# Designing an antibody Fv against a Dysosmobacter DNA-binding protein

The target was a DNA-binding protein from Dysosmobacter.

Target sequence: MSESRYYRDNLADILEFTEGRHLLSLEDVRRFTGIKKYSTLKNRFPFNGSKISAATLARSLSEVSK

Starting Fv, numbered sequentially along each chain: VH: QVQLVQSGAEVKKPGASVKLSCKASGFTFRKYVISWVRQAPGQGLEWMGEINPRFGVTNYAQKFQGRVTITADTSTSTAYMELSSLRSEDTAVYYCARQEIIYIPSSGDSWAELFQSWGQGTLVTVSS VL: DIQMTQSPSSLSASVGDKVTITCHASQGISDYLAWYQQKPGKAPKPLIYAADILQSGVPSRFSGGGSGADYTLTISSLQPEDFATYYCQQYNEDLFTFGQGTKVEIK

All structures were computed, and each mutation's effect on binding was predicted rather than measured.

## The heavy-chain loops and target residues 32 to 36

The first design, heavy D109->Y, was predicted to be neutral. Neither aspartate nor tyrosine at this CDR-H3 position kept a steady contact with the target, which probably explained why charge and size mattered so little. The starting Fv remained the current lead.

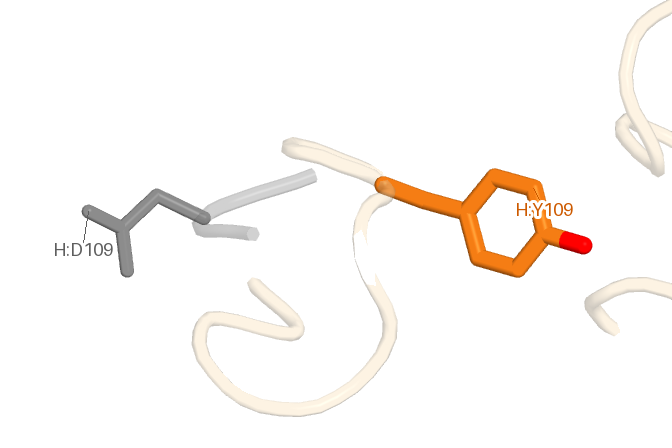
Heavy D109->Y, with no target residue near enough to draw; in the close-ups, old side chains are gray, new ones orange and target residues blue. Throughout, dashed lines are the polar contacts of just the one model drawn; the text counts only contacts that most of the models share.

Heavy N52->Y/heavy V57->I/light Y91->F was predicted to boost binding and became the current lead. In CDR-H2, heavy N52 had hydrogen-bonded to the backbone of target F32 and T33, whereas tyrosine lay against those residues and G34. Heavy I57 covered target G34 and I35 as valine had, with a slightly larger nonpolar side chain. Light F91 lost the tyrosine's faint contact with target R31. Better surface coverage may have helped, but no single mutation could be credited.

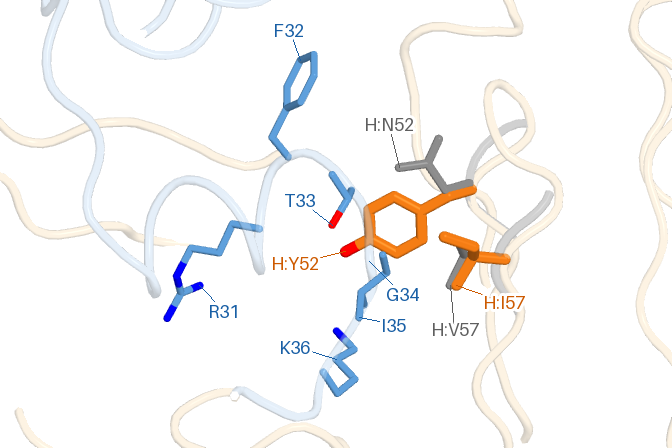
Heavy N52->Y and V57->I beside target residues R31 to K36.

With heavy Y52->F/F55->W/I57->L/E113->H, predicted affinity decreased sharply. The original residues had covered target F32 to I35 and L61 and formed a salt bridge with target R31. The variant could not be placed reliably on the target, so its contacts were unknown and the loss could not be traced to one position.

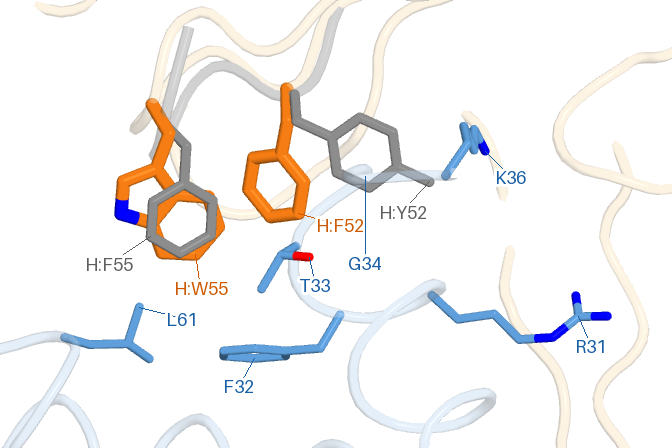
Heavy F55->W and Y52->F, overlaid on the earlier pose near target F32, T33, G34 and L61.

Heavy Y52->A/F55->H/I57->F/N59->S was predicted to diminish binding greatly, and it too gave no dependable complex. It removed the ring at heavy 52, put a more polar one where heavy F55 had met target F32 and L61, enlarged heavy 57, and shortened the asparagine that had hydrogen-bonded to the target G34 backbone. Any of these might have disturbed the fit of CDR-H2.

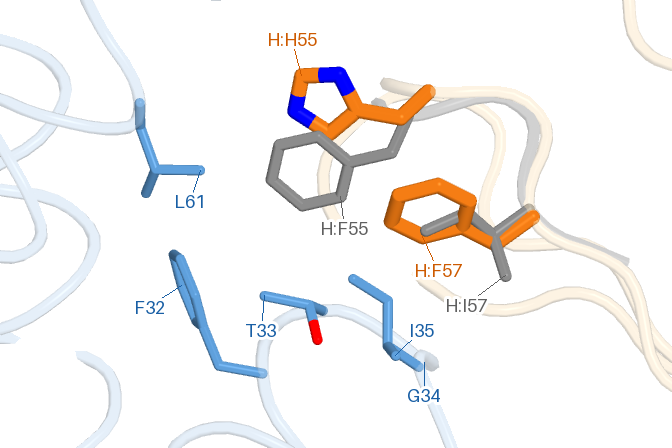
Heavy I57->F and F55->H, overlaid on the earlier pose near target F32 to I35 and L61.

Predicted binding was stronger for heavy V33->F/Y52->N, which became the current lead. In CDR-H1, valine had made no steady contact, but phenylalanine reached target T33 and G34. The restored heavy N52 again hydrogen-bonded to the backbone of target F32 and T33, and heavy I57 took over contact with target T33 from heavy F55. The pair appeared to offer both aromatic coverage and backbone hydrogen bonds, where tyrosine had offered only coverage. Glycine, having no side chain, leaves room for a ring to approach closely.

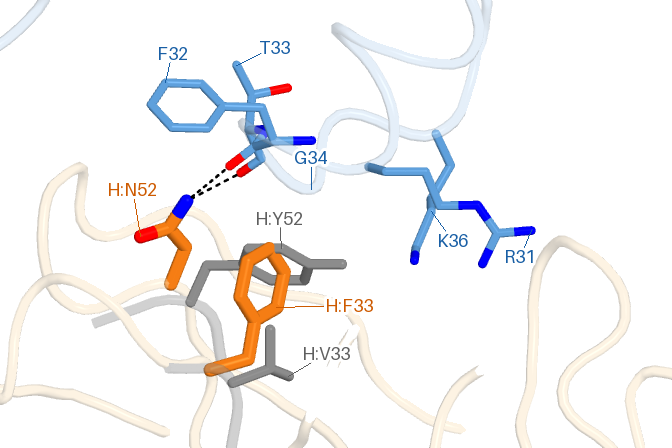
Heavy Y52->N and V33->F beside target F32, T33 and G34.

## The charged margins and the CDR-H3 patch

Heavy F29->G/light D94->S was predicted to be deleterious. Heavy 29 had no steady target contact in either form, and light S94 rested against target K36, which aspartate had only grazed. These contacts did not explain the loss. A phenylalanine at heavy 29 commonly supports CDR-H1 from within, so glycine may have loosened the loop.

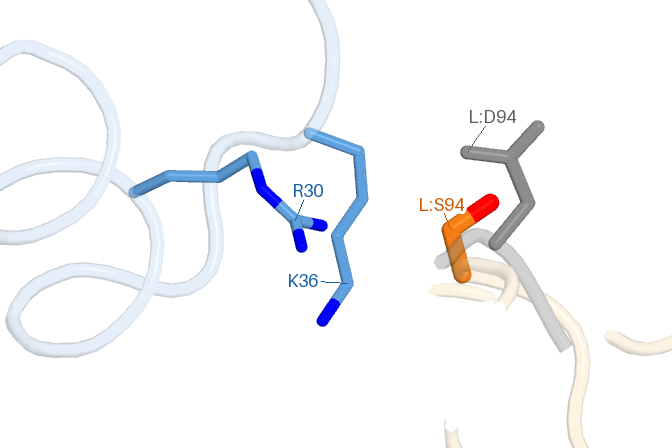
Light D94->S with target R30 and K36.

Heavy R54->K/G108->D left predicted affinity essentially unchanged and was not retained. Lysine kept arginine's hydrogen bond to target N10 and salt bridge with target D13, consistent with either cation suiting this site. Heavy 108, in CDR-H3, had no lasting target contact before or after.

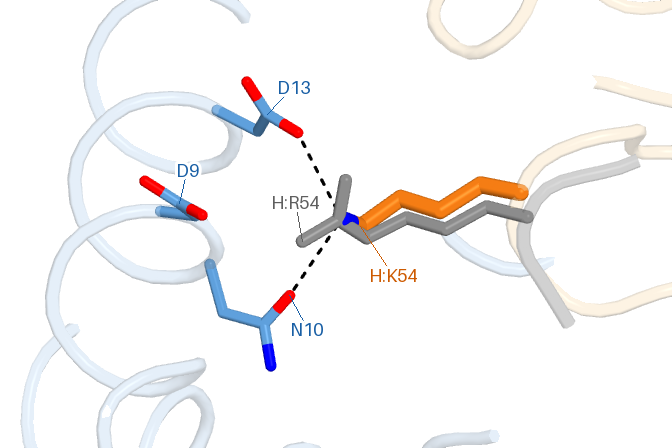
Heavy R54->K near target D9, N10 and D13.

For heavy F33->Y/I101->V/Y103->E, predicted binding was much weaker, and no reliable binding geometry emerged. The mutations added a hydroxyl to the ring lying on target T33 and G34, trimmed the side chain touching target F17 and R31, and replaced a ring beside target E19 and R21 with an acid. Lost nonpolar contact was a plausible cause, although the effects could not be separated.

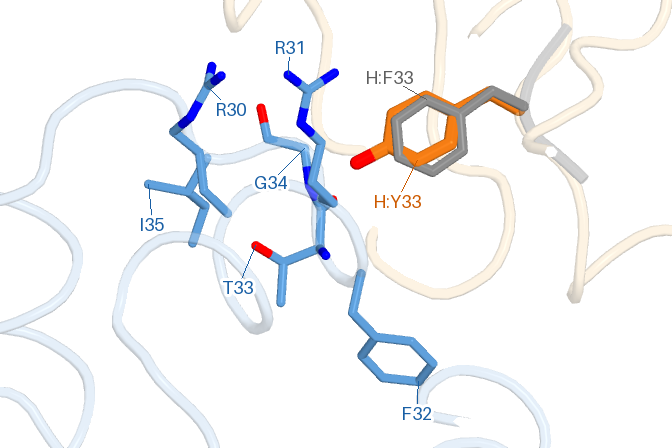
Heavy F33->Y, overlaid on the earlier pose near target R30 to I35.

On its own, heavy E113->L was predicted to be neutral and was set aside. Glutamate had formed a salt bridge with target R31, while leucine leaned against the same arginine. Because arginine has a hydrocarbon stem as well as a charged tip, nonpolar contact may have compensated for the lost ion pair.

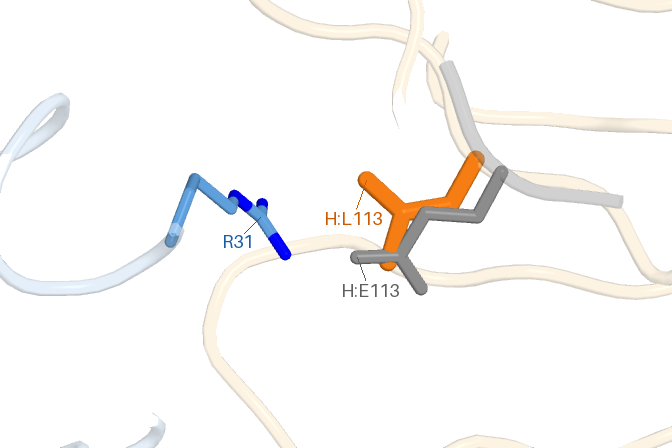
Heavy E113->L beside target R31.

Heavy I101->D was predicted to diminish binding. Isoleucine had touched both target F17 and R31; aspartate retained only the contact with F17 and formed no salt bridge with the arginine. Holding a carboxylate against an aromatic ring probably cost hydration without compensation, suggesting that this patch preferred a nonpolar partner.

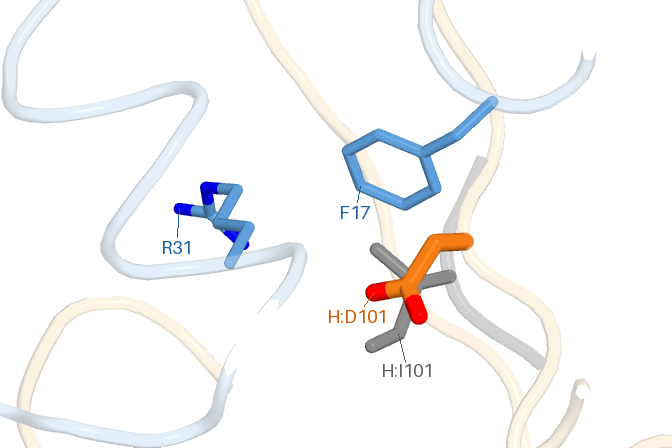
Heavy I101->D with target F17 and R31.

Heavy F33->R/heavy R54->F/heavy I57->Y/light E93->D was predicted to be strongly deleterious. Its position on the target was too uncertain to assign contacts. It introduced a charge where a ring had covered target T33 and G34, removed the cation paired with target D13, and enlarged the side chain next to target I35. Light E93 had only brushed target R30, so the heavy-chain mutations seemed the likelier causes.

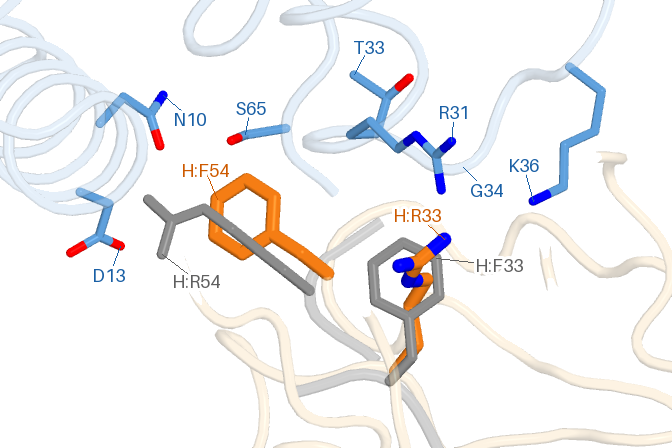
Heavy R54->F and F33->R, overlaid on the earlier pose near target N10, D13, T33 and G34.

## The nonpolar contacts and their polar neighbors

Predicted affinity increased with heavy Y32->F/F55->L/I101->F/D109->Y, and all four mutations passed into the current lead. Heavy L55 touched target T33 and L61, where phenylalanine had touched target F32 and L61. Heavy F101 kept isoleucine's partners, target F17 and R31, but presented a broad ring suited to both an aromatic neighbor and an arginine. Heavy 32 and 109 still made no steady contact. The new ring at heavy 101 was a plausible contributor, though it was never tested alone.

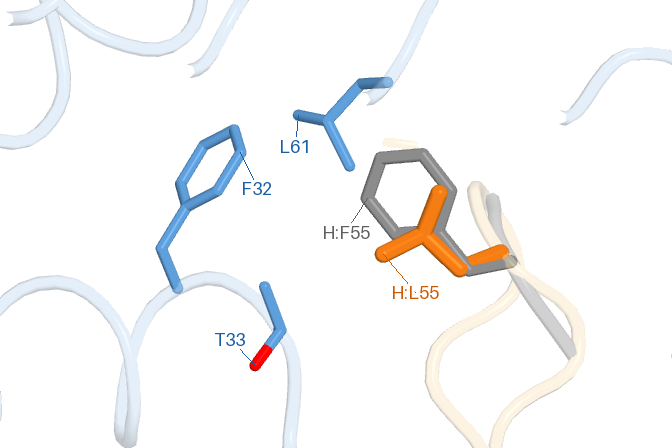
Heavy F55->L beside target F32, T33 and L61.

Heavy R30->I/heavy N52->P/light D94->R/light F96->Y lowered predicted affinity steeply and yielded no trustworthy complex. Isoleucine could not reproduce heavy R30's salt bridge with target D13, nor could proline supply heavy N52's hydrogen bonds to the target backbone. The light-chain mutations altered residues near target K36, one by introducing a like charge. Each was a possible liability.

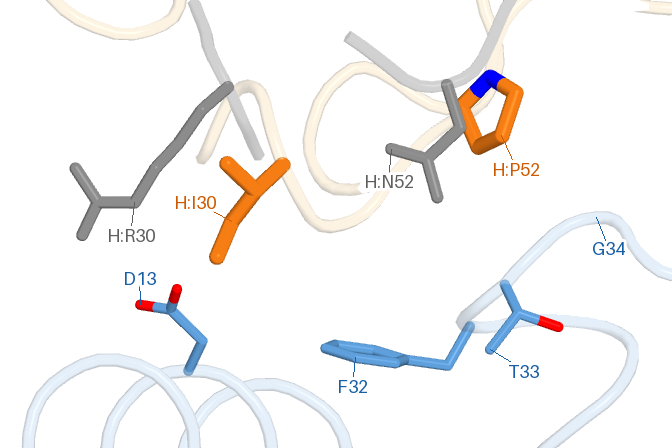
Heavy N52->P and R30->I with target D13, F32, T33 and G34.

Predicted binding was about the same after heavy L55->F/G108->D, so the current lead stood. Phenylalanine traded contact with target T33 for target F32 while keeping L61, and heavy 108 again found no steady partner. The site beside target L61 appeared to accept either hydrophobic residue, making it less likely that leucine had driven the earlier gain.

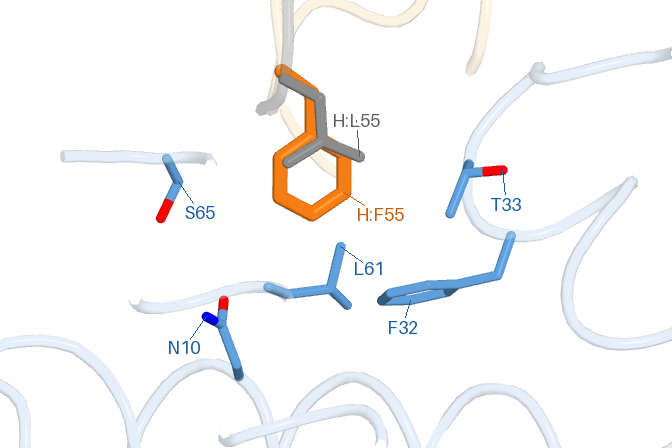
Heavy L55->F near target F32, T33 and L61.

## The salt bridges and backbone hydrogen bonds

Heavy E113->K/light D94->Y was predicted to diminish binding severely. The salt bridge from heavy 113 to target R31 gave way to a positive charge close to target R31 and K36. Light Y94 touched target K36 as aspartate had, and heavy Y109 gained contact with target R21. Since leucine had been tolerated at heavy 113, repulsion seemed a better explanation than loss of the salt bridge, although the light-chain mutation may have contributed.

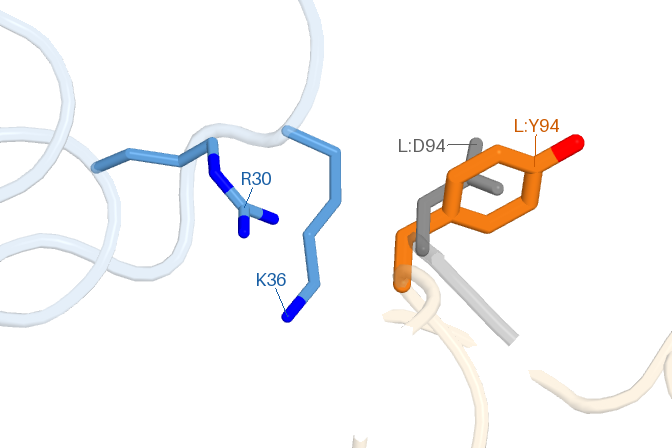
Light D94->Y beside target R30 and K36.

Heavy R30->D/heavy R54->H/heavy I57->F/light D94->E gave far weaker predicted binding, with no well-defined placement on the target. Both arginines had formed salt bridges with target D13; one became an acid and the other a mostly uncharged histidine. That shift probably suited the acidic site poorly, but the bulkier ring near target T33 and I35 and the longer acid near target K36 could not be excluded.

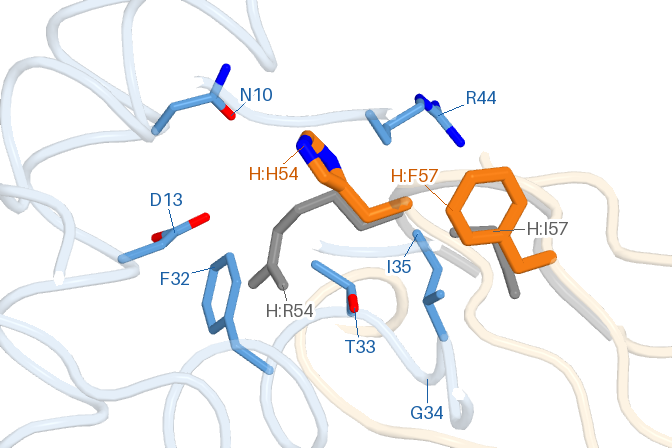
Heavy I57->F and R54->H, overlaid on the earlier pose near target N10, D13 and F32 to I35.

The single mutation heavy N52->D was predicted to be highly deleterious. Asparagine's hydrogen bonds to the backbone of target F32 and T33 disappeared, and the Fv adopted a different pose, with aspartate paired with target R21 but close to the like-charged target D28. Aspartate resembles asparagine in shape but cannot donate side-chain hydrogen bonds. Because tyrosine had been accommodated without those bonds, the negative charge against the target backbone was the more likely problem.

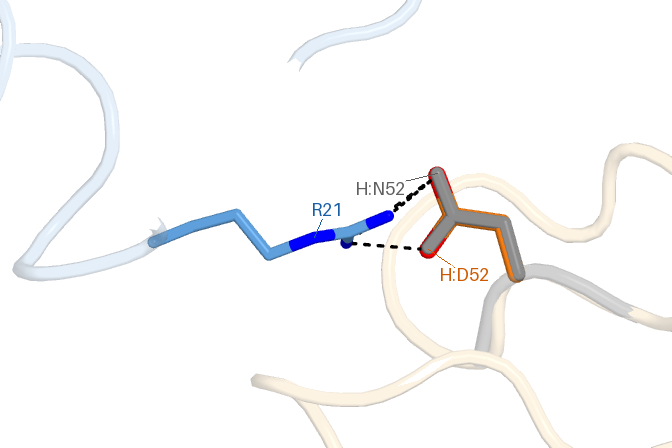
Heavy N52->D near target R21, with the earlier binder overlaid on the new pose.

Heavy R54->K, this time alone, was predicted to be beneficial and became the current lead. In this background, arginine had formed only the salt bridge with target D13. Lysine preserved it, hydrogen-bonded to target N10 and lay against target D13 and F32. The same mutation had been predicted to be neutral alongside heavy G108->D in an earlier lead, so the benefit may have depended on surrounding changes, such as the smaller neighbor at heavy 55.

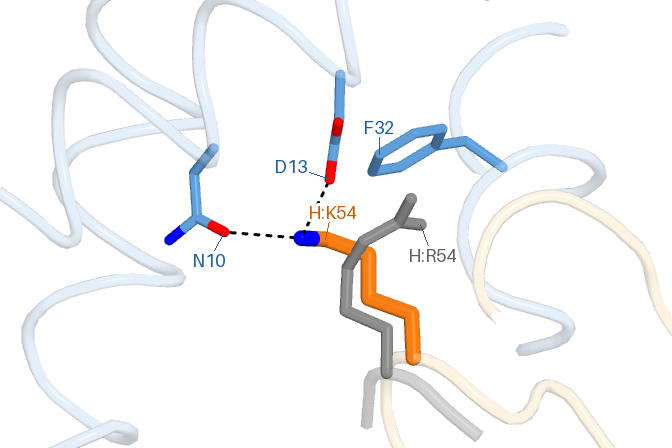
Heavy R54->K with target N10, D13 and F32.

## The interface as a whole

This last design was the best overall, with a confidently modelled interface and much stronger predicted binding than the starting Fv. It carried heavy Y32->F/V33->F/R54->K/F55->L/V57->I/I101->F/D109->Y and light Y91->F.

Final sequence: VH: QVQLVQSGAEVKKPGASVKLSCKASGFTFRKFFISWVRQAPGQGLEWMGEINPKLGITNYAQKFQGRVTITADTSTSTAYMELSSLRSEDTAVYYCARQEFIYIPSSGYSWAELFQSWGQGTLVTVSS VL: DIQMTQSPSSLSASVGDKVTITCHASQGISDYLAWYQQKPGKAPKPLIYAADILQSGVPSRFSGGGSGADYTLTISSLQPEDFATYYCQQFNEDLFTFGQGTKVEIK

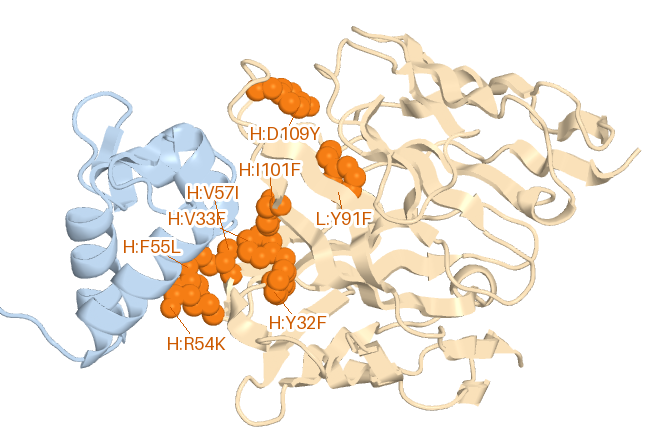
The final complex, with the target pale blue, the binder pale orange and side chains that differ from the start as orange spheres.

The predictions favored an interface carried by the heavy chain. Around target F32 to I35 and L61, they favored phenylalanine at heavy 33, isoleucine at heavy 57 and leucine or phenylalanine at heavy 55, with asparagines at heavy 52 and 59 hydrogen-bonding to the backbone. Target F17 and R31 suited a nonpolar residue at heavy 101, phenylalanine in the best design, alongside heavy W111, which also hydrogen-bonded to target D28. Heavy Y103 rested against target R21.

At the margins, the favored designs matched target D13 and E16 with cations at heavy 30, 31 and 54, preferably lysine at 54 in the final background. Heavy E50 paired with target K36, and either glutamate or leucine at heavy 113 served target R31. Heavy K31, E50 and W111 were never varied, so their roles rested on modelled contacts alone, while heavy 108 and 109 appeared permissive.

The predictions argued most directly against aspartate at heavy 52 or 101. Less directly, through combined mutations, they argued against a cation at heavy 113, an aromatic ring at heavy 57, glycine at heavy 29 and removal of the positive charges facing target D13.